Sidechain by sidechain: a minibinder for an Enterococcus cold-shock protein

The target is a cold-shock protein from Enterococcus.

Target sequence: MSIELERSLELRKLHLEKEDQECNHEYEKEFFNDIPTGDYACKKCGKSISKSFYIELMKVKQALD

Starting minibinder: HRSAIEYLREMVALRLELTADDDSPEAERIRSSLTKLLENAEYGSPYKMIMLLAMNGAAYVERRAPGDGRKRGIVDRMFAVVAEAPAQ

Structure prediction before any mutation:
């Protein structure tokens, strides 16, 4: 449901060490000690996107369904 | 000139200073999180982290030490760092 900033950074590090392979992203709301960071981060690879970009992604995804 | 990482180190030091007299498990978790944040800063946005630390520090003082002028002064210094650091 949510991801901590320190965890998303660790995932980013690990993913880049594996040559930044393609990821089927699964974004979750990112927090730092109970404060929303304003971003969403992928729980698989730690890629961070803004809330506004996330909202646009969800609109596109719904349109394709 | 100071790099984004150097500003972040200053912010981490200020945030740690706020917890210097706090033995609670919450304070220990925050100190641990700050260490990991700094270790992995190159994989994210230091300027985002600088702002988050100032906000987190302000919330901490409001919750744990309302009316503590010394700690409010530390928070003021944190927001001065935010103002000095380059905007994103």
């Amino acid at each position: 449901m949510s991801i901590e900033l320190e965890r998303s950074l660790e995932l980013r590090k690990l993913h880049l060490e594996k040559e930044d392979q393609e990821c089927n992203h699964e974004y979750e709301k990112e927090f730092f000690n109970d404060i929303p960071t304003g971003d969403y981060a992928c729980k698989k690879c730690g890629k961070s996107i803004s809330k506004s970009f996330y909202i646009e992604l969800m609109k596109v995804k719904q349109a394709l369904d | 000139h100071r790099s984004a990482i150097e500003y972040l180190r200053e912010m981490v030091a200020l945030r740690l200073e706020l917890t210097a007299d706090d033995d609670s498990p919450e304070a220990e978790r925050i100190r641990s999180s700050l260490t990991k944040l700094l270790e992995n800063a190159e994989y994210g946005s230091p300027y985002k982290m600088i702002m988050l630390l100032a906000m987190n520090g302000a919330a901490y003082v409001e919750r744990r030490a309302p009316g503590d002028g010394r700690k409010r002064g530390i928070v003021d210094r944190m927001f001065a760092v935010v103002a000095e650091a380059p905007a994103q």

Every structure and binding outcome here is a computed prediction, and nothing has been measured.

What is the predicted binding consequence of L37→H with N40→H? Both sit in the binder's helix 2, where L37 rests against target L5 and F32, and N40 against target L9.

Sharply reduced binding, with no reliable placement on the target. A polar histidine probably suits the greasy patch under position 37 poorly, though either substitution could be responsible. The starting design remains the reference, the best so far.

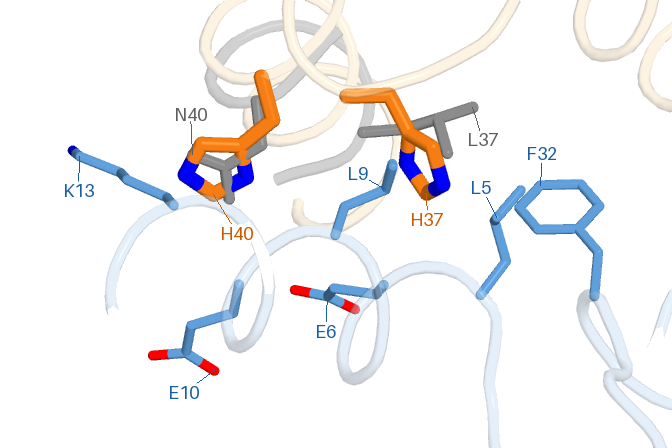
L37→H and N40→H near target L5, L9 and F32, with old side chains gray, new ones orange and target residues blue. Each close-up shows one of several predicted models, with close polar atoms joined by dashes; a bond that most other predictions lack is treated as absent in the text.

Does L34→A with K36→F reduce predicted affinity? In helix 2, L34 only grazes target F32, while K36 lies against target E6.

No, it raises it, and this variant becomes the reference. A34 makes no steady contact, but F36 covers target E6 and L9. Binder S33 moves its hydrogen bond from target E6 to N33 and meets F32, while binder N56 gains a bond to target N33 and leaves I35. Burying a leucine under an aromatic ring plausibly helps, though the substitutions are not tested separately.

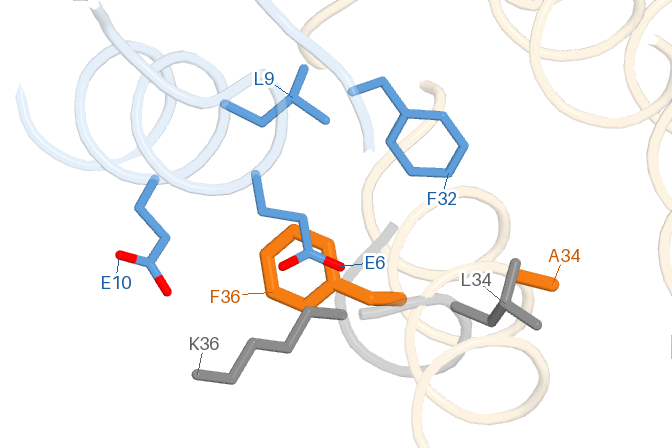
K36→F and L34→A near target E6, L9 and F32.

Is modelled binding worse or better with Y43→Q and N56→Q? Y43, in helix 2, lies across target R12, K13 and L16. N56, in helix 3, touches target F32 and hydrogen-bonds to N33.

Worse. Q43 bonds to the target's R12 backbone and keeps K13 but loses L16. Q56 retains only target F32, and binder S33 also gives up its bond to target N33. Thinner packing and lost bonds may both contribute.

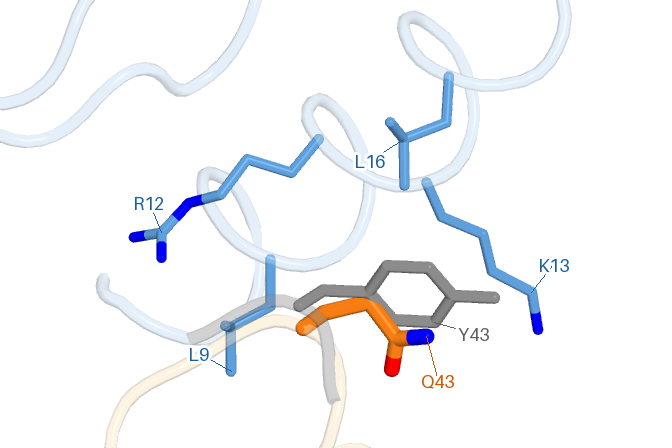
Y43→Q beside target R12, K13 and L16.

Would L37→T with M49→L help or hurt the predicted interaction? Binder L37 contacts target L5 and F32, and M49, in helix 3, contacts target L9.

It would hurt. The threonine reaches only target F32, and the new leucine touches target L5 instead of L9. The shorter side chains seem to cover this hydrophobic patch less completely.

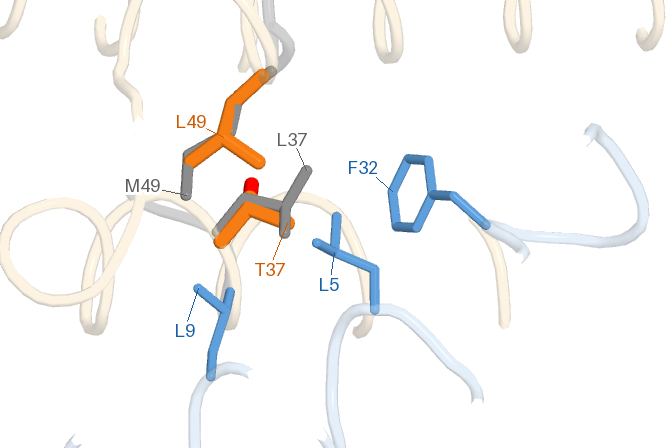
L37→T and M49→L among target L5, L9 and F32.

How does computed binding shift, if at all, with R29→Y and Y43→W? In the reference, helix 2 residue R29 forms a salt bridge with target E6, and Y43 spans target R12, K13 and L16.

It shifts downward. Y29 hydrogen-bonds to target E6 and touches N33, while W43 keeps target K13 and L16 and bonds to the R12 backbone. The salt bridge is gone, however, as are binder K48's bridge to target E30 and binder S33's bond to target N33. The larger rings apparently fail to repay those losses.

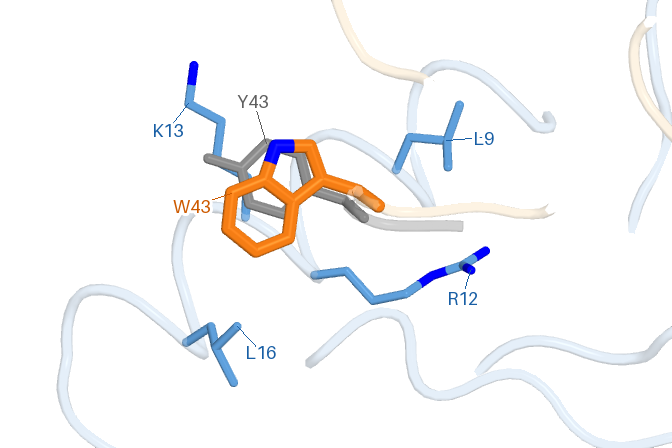
Y43→W beside target R12, K13 and L16.

What do F36→D and L53→A mean for predicted binding? Binder F36 covers target E6 and L9, and L53, in helix 3, leans on target F32.

A large reduction, with no trustworthy bound arrangement. Aspartate would put a negative charge near target E6, and alanine would withdraw hydrophobic bulk from F32. Either could explain the result.

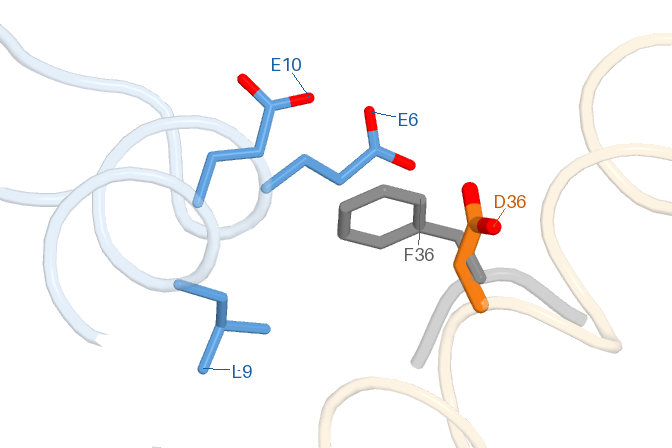
F36→D laid onto the reference's pose, near target E6, L9 and E10.

Does K48→L with N56→L lower the expected affinity? K48, in helix 3, forms salt bridges with target E30 and D39 and touches target T37. Binder N56 meets target F32 and N33.

Yes, it lowers it. L48 keeps target T37 but cannot pair with the acids. L56 sits against target F32, N33 and I35, but the hydrogen bonds to N33 from binder positions 33 and 56 disappear. Lost charge pairing is a likely cost.

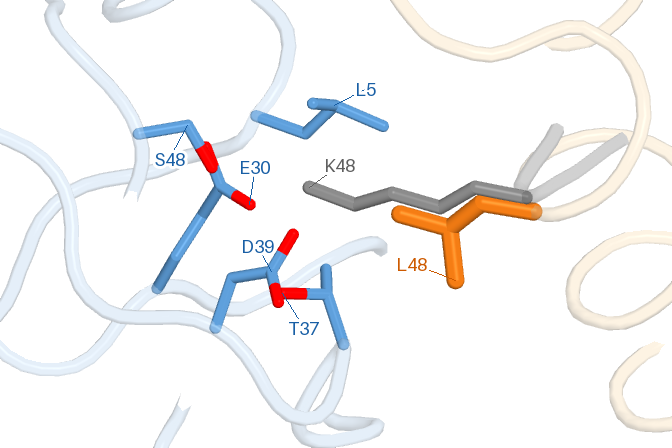
K48→L near target E30, T37 and D39.

Is predicted binding worse or better when N56→L, beside target F32 and N33, comes with K48→R, replacing the lysine that bridges target E30 and D39?

Much worse, and the binder has no dependable position. This variant differs from the previous one only at position 48, so here arginine fares worse than leucine. Positive charge alone is evidently insufficient, and the broad guanidinium group may not fit.

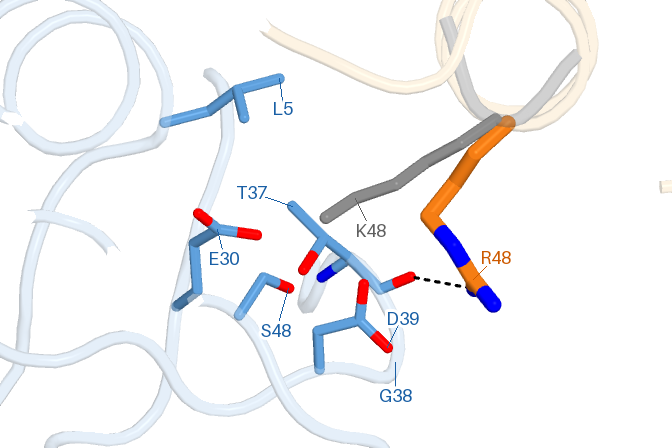
K48→R near target E30, T37 and D39.

Would L52→V with N56→V help or hurt the modelled interaction? L52, in helix 3, touches target F32 and T37, while N56 touches target F32 and bonds to N33.

Neither, really, so the reference stays. V52 keeps the same partners, and V56 nestles against target F32, N33 and I35. Binder R15 now reaches target F32 and hydrogen-bonds to N33, perhaps making up for the bond valine cannot form.

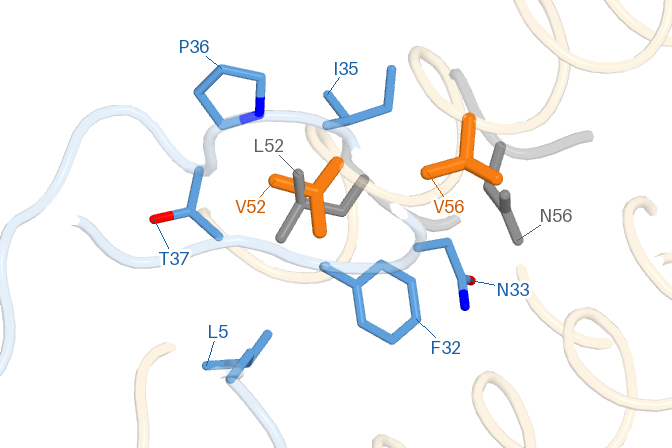
L52→V and N56→V near target F32, N33, I35 and T37.

How, if at all, do S33→I and G44→F shift predicted binding? Binder S33 touches target F32 and bonds to N33, while G44, in a binder loop, just brushes target L9.

It shifts steeply downward, leaving no credible complex to inspect. Both substitutions put bulk where a small residue sits, so crowding is plausible. Losing serine's hydroxyl or glycine's backbone freedom could also matter.

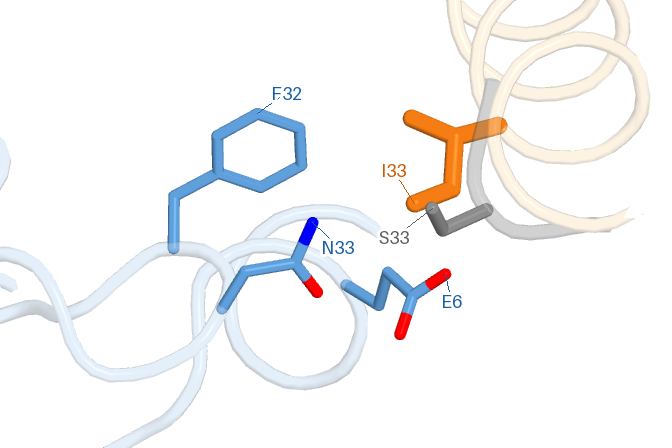
S33→I near target E6, F32 and N33.

What is the computed effect of L52→Y with L53→V? Both binder leucines press on target F32, and L52 also reaches target T37.

Predicted binding is greatly reduced, and the docking becomes uncertain. Since valine is tolerated at 52, tyrosine may simply be too large there. At 53, valine is shorter and less suited to a helix than leucine, which may weaken the packing.

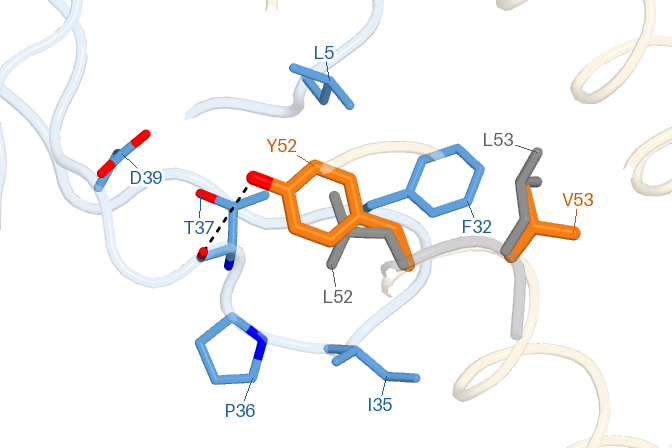
L52→Y and L53→V near target L5, F32 and T37.

Does Y43→S with N56→T reduce modelled affinity? The tyrosine covers target R12, K13 and L16, and the asparagine meets target F32 and N33.

No, it leaves it about as is, and the reference stands. S43 bonds to the target's R12 backbone, and T56 touches target F32, N33 and I35. New hydrogen bonds, from binder R15 to target N33 and binder N40 to target K13, may offset the missing ring.

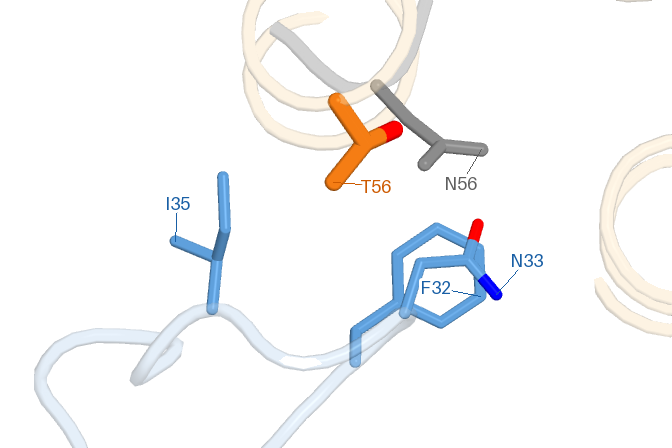
N56→T beside target F32, N33 and I35.

Is expected binding worse or better with S33→A and Y43→Q? Binder S33 bonds to target N33 and touches F32, while Y43 lies along target R12, K13 and L16.

Far worse. A33 still touches target F32, but neither it nor binder N56 bonds to target N33. Q43 holds only the target's R12 backbone. Unlike in the previous variant, no new bonds appear elsewhere to compensate, which may explain the difference.

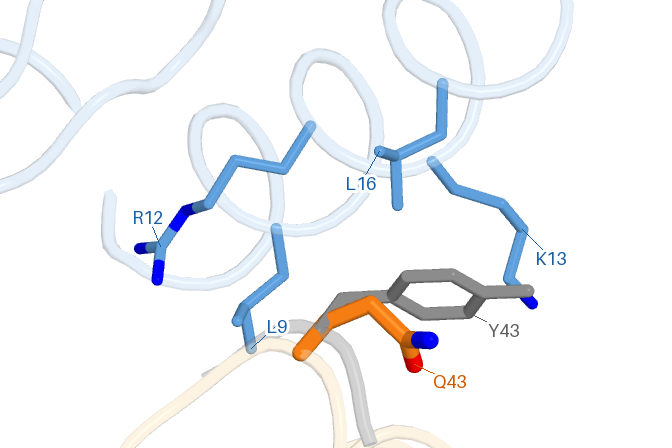
Y43→Q near target L9, R12, K13 and L16.

Would R29→Q with Y43→G help or hurt the computed interaction? Binder R29 pairs with target E6, and Y43 rests on target R12, K13 and L16.

It would hurt badly, and no convincing binding mode emerges. Glutamine removes a complementary charge, while glycine removes all side-chain packing and may loosen helix 2. Their shares cannot be separated.

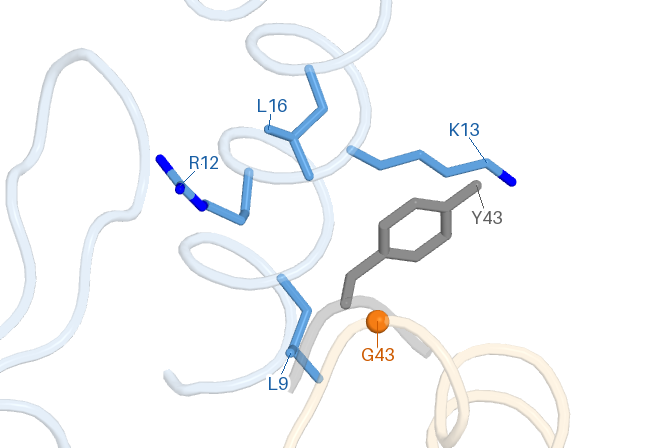
Y43→G beside target R12, K13 and L16.

Does predicted binding shift with I5→L and R15→I? Both lie in the binder's helix 1, where I5 has no steady target contact and R15 only skims target N33.

It shifts strongly upward, making this variant the reference. Neither new side chain touches the target consistently. Binder Y43 trades packing against target R12 for a backbone hydrogen bond, and binder N56 regains target I35. These small changes do not explain so large a gain; better packing within the binder is one possibility.

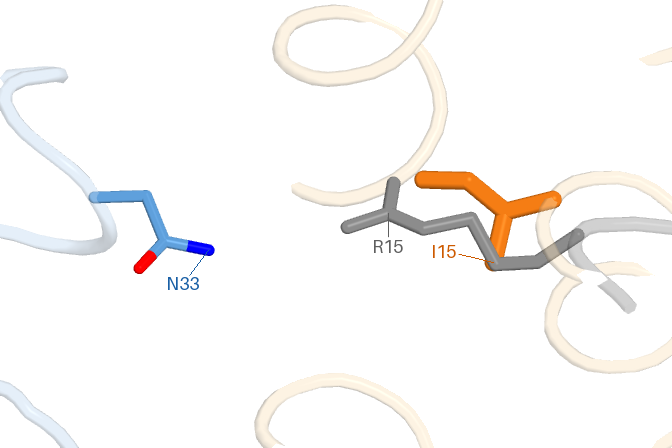
R15→I shown with target N33.

What happens to modelled binding with F36→R and N56→Q? Binder F36 covers target E6 and L9, while N56 now touches target F32 and I35 and bonds to N33.

It is reduced, and the reference holds. R36 forms a salt bridge with target E6 but leaves L9, which binder N40 now touches. Q56 keeps its packing but loses the hydrogen bond. The new charge pair appears to be worth less than what is surrendered.

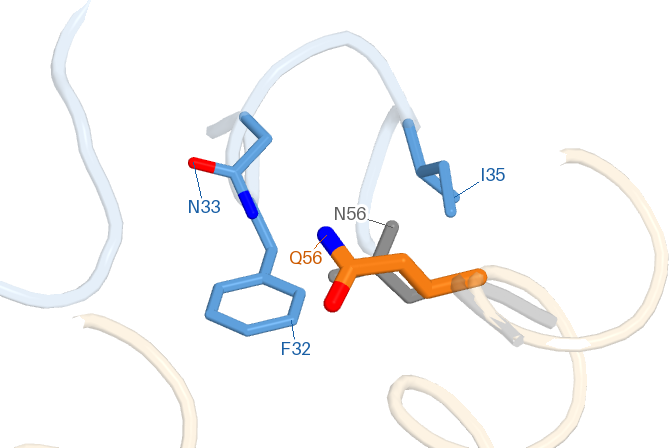
N56→Q beside target F32, N33 and I35.

The best design overall carries I5→L, R15→I, L34→A and K36→F. It has a confidently modelled interface and is predicted to bind far better than the start.

Final sequence: HRSALEYLREMVALILELTADDDSPEAERIRSSATFLLENAEYGSPYKMIMLLAMNGAAYVERRAPGDGRKRGIVDRMFAVVAEAPAQ

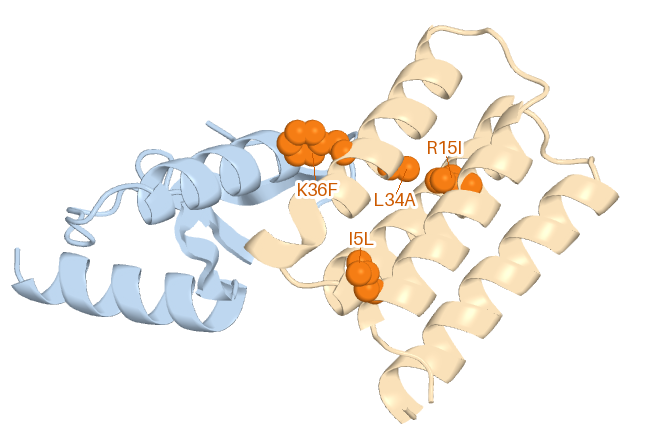
The final complex, with the target pale blue, the binder pale orange and the side chains changed from the start as orange spheres.

The predictions favor hydrophobic cover for target L5, L9, F32 and I35, supplied by binder F36, L37, M49, L52, L53 and M55. Around that patch, they favor lysine at binder position 48 for target E30 and D39, arginine at 29 for target E4 or E6, and serine at 33 to hydrogen-bond with target N33. Asparagine suits position 56, and tyrosine suits 43. In the pairings tried, valine or threonine at 56, valine at 52 and serine at 43 are tolerated. Leucine at binder position 5 and isoleucine at 15 are favored together, despite making no steady target contact.

Because the substitutions come in pairs, the warnings are tentative. The predictions disfavor charged residues at binder position 36, polar ones at 37, added bulk at 33, 44 or 52, smaller side chains at 53, glutamine or leucine at 56, and replacing K48, even with arginine.